# Reading an Antibody Interface on an Oxidoreductase Domain

The target is a pyridine nucleotide-disulphide oxidoreductase dimerisation domain-containing protein from Pseudomonadota, and the binder is an antibody Fv. Nothing here was tested in a lab: the structures and every effect on binding are a model's predictions.

Target sequence: MFTNPPLARVGLSESEARRQGIAVRVAKLPMRNVLRTQATDKTGGFMKVVVAANTDRILGFTMIGSEAGEVMAVIQTAMLAELPHAKLRDAVIAHLTVAEGLGPLLAGVTAQTDLDAVASY

Starting design, heavy then light chain: VH: EVQLVESGGGLVQPGGSLRLSCAASGFTFDDDDTHWVRQAPGKGLEWVASIGPYTGNTYYADSVKGRFTISADTSKNTAYLQMNSLRAEDTAVYYCAREDAETDSGGYFGYWGQGTLVTVSS VL: DIQMTQSPSSLSASVGDRVTITCRASQSKSSPAAWYQQKPGKAPKLLIYSDTKPQSGVPSRFSGSRSGTDFTLTISSLQPEDFATYYCQQKGETTDTFGQGTKVEIK

A model of the two together, with the target as the first chain:
């Protein structure tokens, strides 16, 4: 985590999850859509999450941007607890933190569930 | 701006060994998943191996398991394919490919090198 | 492992024709597919990912679709630069699986 902006990765990539036979949902949020980065003018980068479609567990997380290591620690904790992504999505994370962006990020996973069900036909 | 360059191909006898390198430059991450794909003369594409260098997980096609080893050195932004016990059917152009974590590509291969030729013959 | 059956193996078409290439996966539980274009002596180039999404810089005449285990690449109006070989790709449990390829030739 010594890049500029900072970089953090934990868990499986989307490619690895698929090689393991795990159906996945993926969501991505540009850092410019996180209010704290706008306030600090550190808007570079993105967050990306990989969720198991059948268990709703977070499988992996990738981020480049301000506070990447601190945001990753939240994801790592949720992964250790086997927390369904919706529980983290609905957590009330402190306003004006970079980690607050996890709410909108994980909301994107839920929307994909509806699209995948339709596309099966 | 982004570039993948394969090297290490050449002529080798059956039973011999070669080590291919895939040097990456211009990528945001130095530990993206890297893939090797080969193409025998006049044939289609065949996936060979993949590595997730920040996870350490490796994946191999059945045709090469036990003979080929994929590895990565993230400090050099370089992946390697060690090929042992080579056979005539391993003759191919070997491409390295990489996904960019910023794309919404589903882990498919957005970036490819130019390929390096491996010829296995007596 | 997933088996990918790509058809046709080759086709001849004229500039302006609508071209359709199909891949069928052997298993109904399947990941989204990608499509690649390869010209002679060149590396493959990603055209479509996640069944329907065009890669940056890909002309709008290229489109992808999915119906169950059938994945389709359509070129709505074939151009001279589109004569190439096309591959589908889908990932299975332990392997990435490419289709056998479809060579698109000028009639």
């Amino acid at each position: 985590m010594f890049t500029n902006p900072p970089l953090a990765r934990v868990g499986l990539s989307e490619s690895e999850a698929r090689r393991q036979g795990i159906a996945v949902r993926v969501a991505k949020l540009p850092m410019r859509n996180v209010l704290r980065t706008q306030a600090t003018d550190k808007t570079g980068g993105f967050m990306k999450v990989v969720v198991a479609a059948n268990t709703d567990r977070i499988l992996g997380f990738t981020m480049i941007g301000s506070e990447a290591g601190e945001v990753m620690a939240v994801i790592q904790t949720a992964m250790l607890a086997e927390l369904p992504h919706a529980k983290l999505r609905d957590a009330v994370i402190a306003h004006l933190t970079v980690a607050e962006g996890l709410g909108p990020l994980l909301a994107g996973v839920t929307a994909q569930t509806d699209l995948d069900a339709v596309a099966s036909y | 701006e982004v570039q993948l360059v394969e090297s290490g191909g050449g002529l080798v006898q059956p039973g011999g060994s070669l080590r291919l390198s895939c040097a990456a430059s211009g990528f945001t991450f130095d530990d993206d998943d890297t893939h090797w794909v080969r193409q025998a003369p006049g044939k289609g594409l065949e996936w060979v191996a993949s590595i997730g260098p920040y996870t350490g997980n490796t994946y191999y096609a059945d045709s090469v398991k036990g003979r080929f080893t994929i590895s990565a050195d993230t400090s050099k932004n370089t992946a390697y394919l060690q090929m042992n016990s080579l056979r005539a059917e391993d003759t191919a152009v070997y491409y390295c490919a990489r996904e960019d974590a910023e794309t919404d590509s589903g882990g498919y291969f957005g970036y490819w090198g130019q390929g390096t030729l491996v010829t296995v013959s007596s | 492992d997933i088996q990918m059956t790509q058809s046709p193996s080759s086709l001849s078409a004229s500039v302006g024709d609508r071209v359709t290439i199909t891949c069928r996966a052997s298993q109904s539980k399947s990941s989204p597919a990608a499509w690649y274009q390869q010209k002679p002596g060149k590396a493959p180039k990603l055209l479509i990912y996640s069944d329907t999404k065009p890669q940056s810089g890909v002309p709008s005449r290229f489109s992808g679709s999915r119906s169950g285990t059938d994945f389709t690449l359509t070129i709505s109006s074939l151009q001279p630069e589109d004569f190439a070989t096309y591959y589908c790709q889908q990932k299975g449990e332990t392997t990435d699986t490419f289709g056998q390829g479809t060579k698109v030739e000028i009639k």

Binder residues carry the prefix H: or L: and are numbered sequentially along each chain; target residues have no prefix.

## How the starting design sits

The heavy chain gripped two features. In CDR-H1, H:Phe29 packed against Leu7, Arg9 and Ile64 on the target's strands, while H:Asp32 formed a salt bridge with Arg9. In CDR-H2, H:Thr55, H:Asn57 and H:Tyr59 all hydrogen-bonded to Glu16 on a target helix. The light chain worked beside them through CDR-L3, where L:Asp96 paired with Arg19 and L:Lys91 hydrogen-bonded to Ser15. This design was the first incumbent.

## CDR-H2 on the helix, CDR-H1 on the strands

The first mutant combined H:Y59T in CDR-H2 with L:G92V and L:E93N in CDR-L3. The predicted effect was strongly negative, and the incumbent stayed. H:Tyr59 had hydrogen-bonded to Glu16 and Gln20 and packed on Glu16 and Arg19. L:Gly92 had only grazed Arg18 and Arg19, and L:Glu93 had lain against Gly21. The model could not place the mutant reliably, so its new contacts can't be read. Threonine has no aromatic ring to cover the helix, which may have contributed.

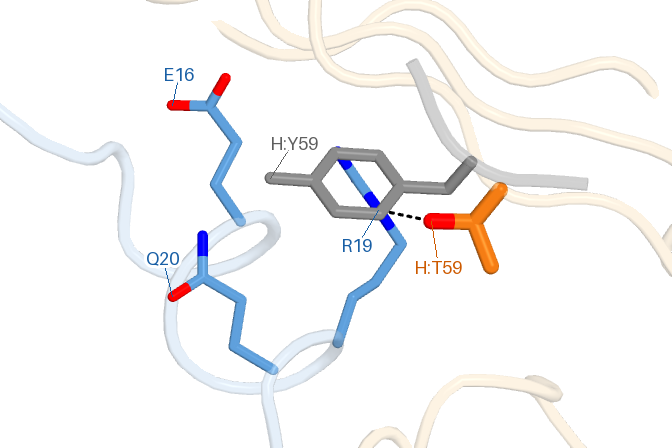
H:Y59T beside target residues Glu16, Arg19 and Gln20, with the old side chain gray, the new one orange and the target's residues blue. Throughout, dashed lines are the polar contacts of just the one model drawn; some don't hold up in repeat predictions, and the text doesn't count them.

Next came H:F29Y in CDR-H1 with H:T55H in CDR-H2. Again the predicted effect was strongly negative, leaving the incumbent in place. H:Phe29 had packed on Leu7, Arg9 and Ile64, and H:Thr55 had both hydrogen-bonded to and packed on Glu16. No trustworthy placement emerged, so the contacts don't show which mutation did the harm.

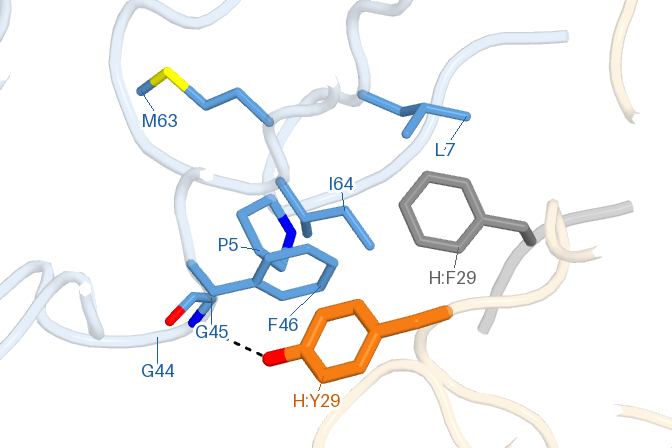
H:F29Y near target residues Pro5, Leu7, Phe46 and Ile64.

The third mutant joined H:F29H to two CDR-H2 mutations, H:S50P and H:G52F. Its predicted effect was neutral, and the incumbent was kept. The binder shifted on the target. H:His29 kept only Leu7 of the three residues phenylalanine had touched, and H:Pro50 lost serine's contacts with Arg19. In return, H:Phe52 packed on Ser15 and Glu16, where glycine had made only slight contact, and H:Asn57 now packed on Glu16. Gains and losses may simply have offset each other.

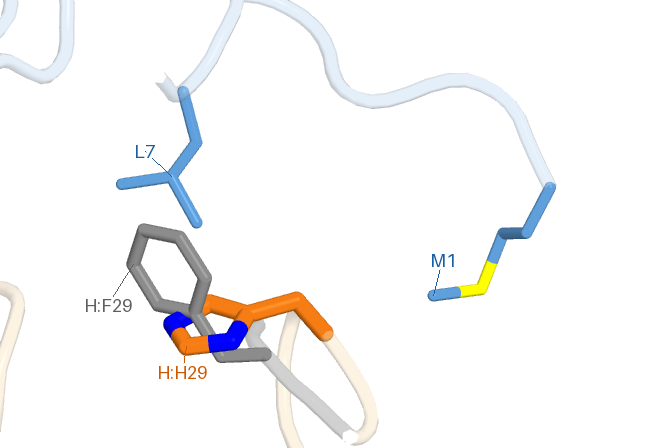
H:F29H near target residues Met1 and Leu7, with the old binder laid onto the new pose.

## From CDR-H1 across to the CDR-H3 loop

Another mutant carried H:D31I in CDR-H1, H:D104P in CDR-H3 and L:E93G in CDR-L3. The predicted effect was positive, and it became the new incumbent. H:Ile31 packed on Leu7 while its backbone kept the hydrogen bond to Arg9 that aspartate's had made. H:Pro104 lightly touched Val26, Lys28 and Lys48, and L:Gly93 swapped glutamate's packing on Gly21 for a slight contact with Arg18. The pose also moved: L:Lys91 left Ser15 and the like-charged Arg19 for a salt bridge with Glu14, which H:Ser105 and the backbone of H:Gly106 also reached. That better charge match probably helped, though no single mutation can claim the credit.

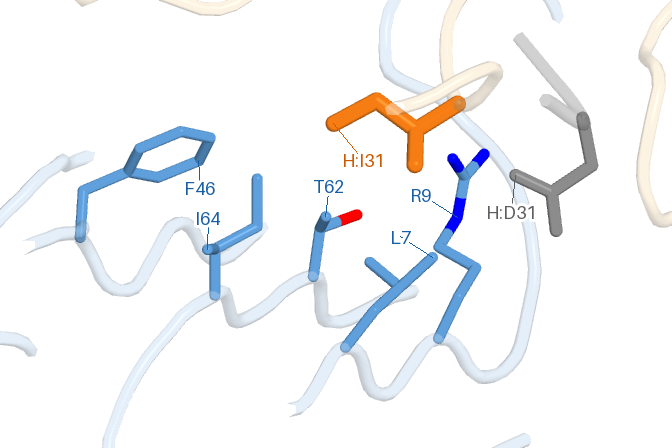
H:D31I near target residues Leu7, Arg9, Phe46, Thr62 and Ile64.

On this new incumbent, H:S50N and H:T55S were tried together in CDR-H2. The predicted effect was negative, so neither was carried forward. Both new side chains kept their hydrogen bonds, H:Asn50 to Arg19 and H:Ser55 to Glu16, but both lost the packing that went with them. The backbone of H:Ala101 gained a hydrogen bond to Lys28, while that of H:Ile31 lost its bond to Arg9. Serine is smaller than threonine, so lost packing on Glu16 may be part of the cost.

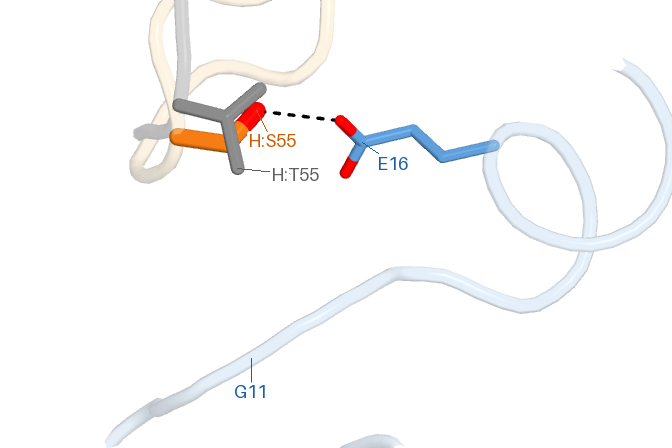
H:T55S near target residues Gly11 and Glu16.

H:E102V in CDR-H3 was then paired with L:D96N in CDR-L3. This mutant had a strongly negative predicted effect, and the incumbent held. The backbone of H:Glu102 had hydrogen-bonded to Lys28, and L:Asp96 had formed a salt bridge with Arg19. The mutant's pose was too uncertain to compare contacts. Each mutation removed a negative charge near a basic target residue, a plausible reason for the loss, but the two were not separated.

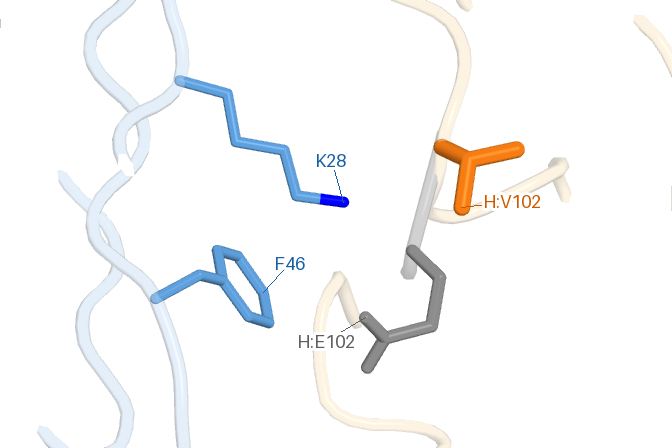
H:E102V near target residues Lys28 and Phe46.

## CDR-L3 and the tip of CDR-H3

Two tryptophans, L:K91W and L:G93W, went into CDR-L3 together. The predicted effect was negative, and the incumbent stayed. L:Trp91 packed on Ser15, Arg18 and Arg19, and L:Trp93 on Gly21. But lysine's salt bridge with Glu14 was gone, as were H:Ser105's hydrogen bond to Glu14 and L:Thr94's packing on Arg19. Neutral tryptophan can't replace lysine's charge, which may be why the added bulk did not pay.

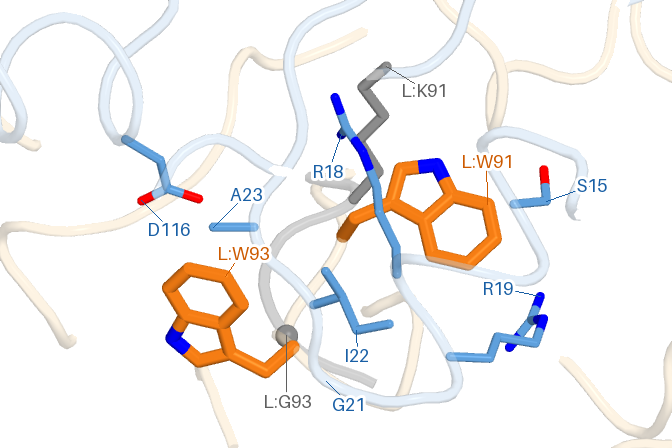
L:K91W and L:G93W near target residues Ser15, Arg18, Arg19 and Gly21.

The next mutant held H:T103L in CDR-H3 and L:S30A in CDR-L1. Here the predicted effect was positive, and both mutations passed into the incumbent. H:Thr103 had only skimmed Lys28; the backbone of H:Leu103 hydrogen-bonded to Lys48, as did that of neighboring H:Ala101. H:Ser105 lost its bond to Glu14. Position L:30 had no steady target contact before or after. The contacts show no clear role for leucine's side chain, so the gain is only partly explained.

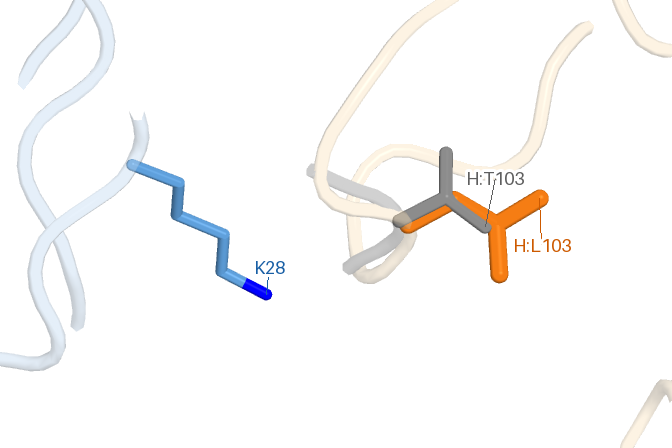
H:T103L near target residue Lys28.

L:P32R in CDR-L1 and L:K91G in CDR-L3 followed. The predicted effect was negative, and the incumbent was retained. L:Arg32 kept proline's packing on Leu115 and Asp116, adding a salt bridge with Asp116 and a hydrogen bond to the backbone of Leu115. L:Gly91, however, kept only a backbone hydrogen bond to Arg18, losing lysine's salt bridge with Glu14. H:Glu102 also lost its salt bridge with Lys28. The new charge pair apparently did not make up for the lost ones.

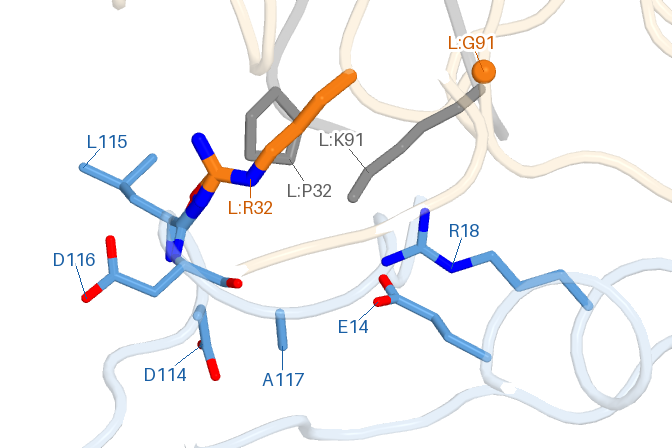
L:P32R and L:K91G near target residues Glu14, Arg18, Leu115 and Asp116.

## The helix again, then CDR-H1 beside CDR-H3

H:Y59D in CDR-H2 was combined with L:K91H in CDR-L3. The predicted effect was strongly negative, and the incumbent remained. H:Tyr59 had hydrogen-bonded to Glu16 and Gln20 and packed around them and Arg19, while L:Lys91 had paired with Glu14. The mutant could not be placed dependably. Aspartate would bring a negative charge toward Glu16, a likely but unproven part of the problem.

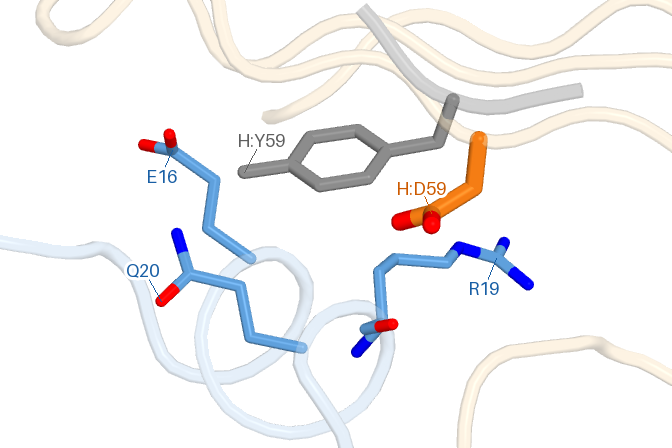
H:Y59D near target residues Glu16, Arg19 and Gln20, with the mutant laid onto the earlier design's pose.

H:D33K in CDR-H1 came with H:L103Y in CDR-H3. This too had a strongly negative predicted effect, so the incumbent was unchanged. H:Asp33 had hydrogen-bonded to Ser13 despite sitting near the like-charged Glu16, and the backbone of H:Leu103 had bonded to Lys48. Lysine might have been expected to suit Glu16, but with no dependable pose, the contacts don't explain the result.

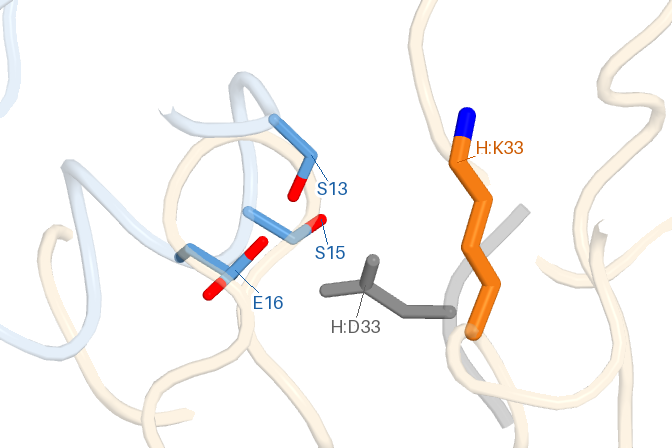
H:D33K near target residues Ser13, Ser15 and Glu16, with the mutant laid onto the earlier design's pose.

H:F29Y returned on the current incumbent, now with H:A101I in CDR-H3. The predicted effect was positive, and the pair was carried forward. H:Tyr29 kept phenylalanine's packing on Leu7 and Ile64 and added a hydrogen bond to the backbone of Pro5. H:Ile101 kept the backbone bond to Lys48 and packed on Phe46, which alanine had not done. H:Thr28 and H:Pro104 also gained packing, on Asn4 and Lys28, while H:Ser50 lost its bond to Arg19. Larger nonpolar contact at Phe46 and the extra polar contact at Pro5 both plausibly helped.

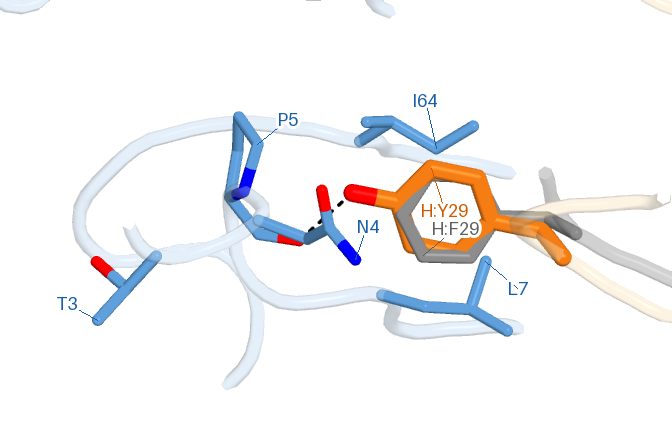
H:F29Y near target residues Asn4, Pro5, Leu7 and Ile64.

## CDR-H3 between Glu14 and the lysines

H:E102F and H:G107L changed two CDR-H3 positions. The predicted effect was negative, and the incumbent stood. H:Phe102 packed on Phe46 and Ile64, and H:Leu107 on Glu14, Ser15 and Arg18. Yet glutamate's salt bridge with Lys28 disappeared, along with the backbone bond from H:107 to Ser15. Phenylalanine has no charge to offer Lys28, which may have outweighed the new packing.

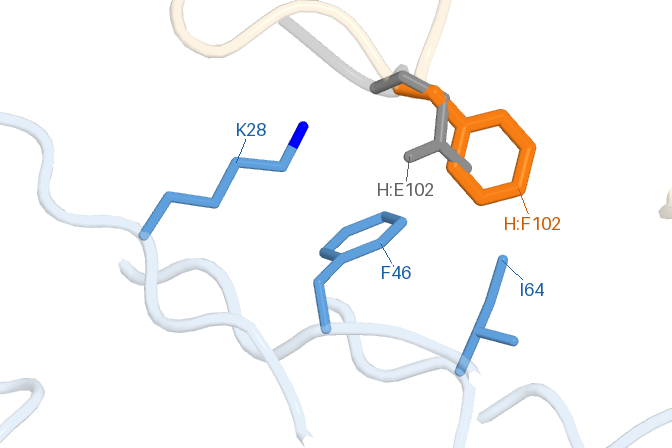
H:E102F near target residues Lys28, Phe46 and Ile64.

H:Y54F in CDR-H2 and H:S105H in CDR-H3 were tested next. The predicted effect was neutral, and the incumbent was kept. H:Phe54 packed on Arg9 just as tyrosine had. H:His105 exchanged serine's hydrogen bond to Glu14 for packing on Val26, and H:Pro104 lost its packing on Lys28. The aromatic ring at H:54 may matter more than its hydroxyl.

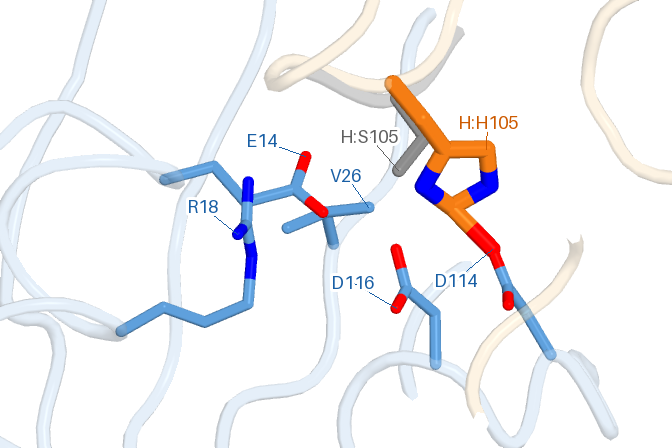
H:S105H near target residues Glu14, Arg18 and Val26.

The last mutant paired H:G106D in CDR-H3 with L:T94I in CDR-L3. It too was predicted to be neutral, and it did not replace the incumbent. H:Asp106 formed salt bridges with Lys28 and Lys48 but sat near the like-charged Glu14, to which glycine's backbone had bonded. L:Ile94 packed on Gly21, giving up threonine's contacts with Arg19. Attraction and repulsion around H:Asp106 may have roughly cancelled.

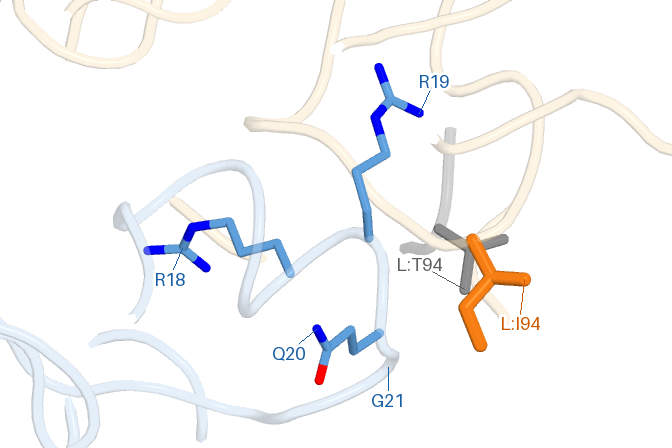
L:T94I near target residues Arg18, Arg19, Gln20 and Gly21.

The overall best was therefore the mutant that brought in H:F29Y and H:A101I, on top of H:D31I, H:T103L, H:D104P, L:S30A and L:E93G. Its predicted gain over the starting design was large.

Final design, heavy then light chain: VH: EVQLVESGGGLVQPGGSLRLSCAASGFTYDIDDTHWVRQAPGKGLEWVASIGPYTGNTYYADSVKGRFTISADTSKNTAYLQMNSLRAEDTAVYYCAREDIELPSGGYFGYWGQGTLVTVSS VL: DIQMTQSPSSLSASVGDRVTITCRASQSKASPAAWYQQKPGKAPKLLIYSDTKPQSGVPSRFSGSRSGTDFTLTISSLQPEDFATYYCQQKGGTTDTFGQGTKVEIK

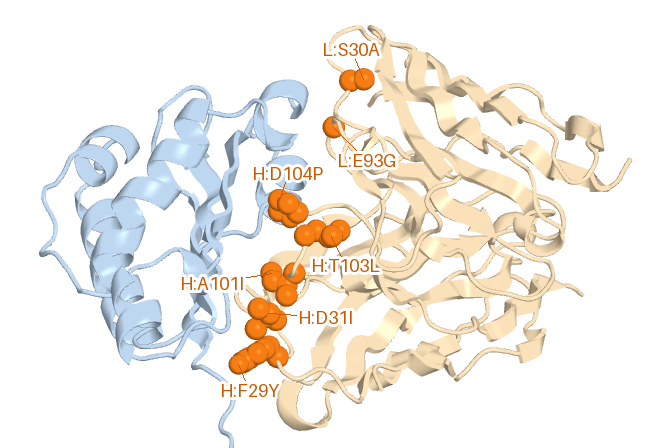
The whole final complex, with the target pale blue, the binder pale orange and the side chains that differ from the start shown as orange spheres.

## What this target wants from a binder

The predictions favor a large aromatic at H:59, where tyrosine both packs and hydrogen-bonds along the helix; threonine and aspartate each appeared in strongly negative mutants. Beside it, threonine at H:55 suits Glu16 better than the serine or histidine tried, though always with a companion mutation.

On the strands, they favor nonpolar or aromatic side chains: isoleucine at H:31 against Leu7, tyrosine at H:29 and isoleucine at H:101 against Phe46. H:F29Y appeared in both a strongly negative and a positive mutant, so its value may depend on its partners and background.

Charge needs matching. Lysine at L:91 answers Glu14, and tryptophan, glycine and histidine there all came in negative mutants. Glutamate at H:102 answers Lys28, and neither valine nor phenylalanine replaced it successfully. L:Asp96 pairs with Arg19, though its one replacement was tested only alongside H:E102V. Aspartate at H:33 also looks worth keeping, with the same caution.

What to avoid, then, is trading these charged contacts for bulk, or placing negative charge against Glu16 at H:59. H:54, H:105, H:106 and L:94 look more forgiving, but they were changed only in pairs, so opposing effects could be hidden.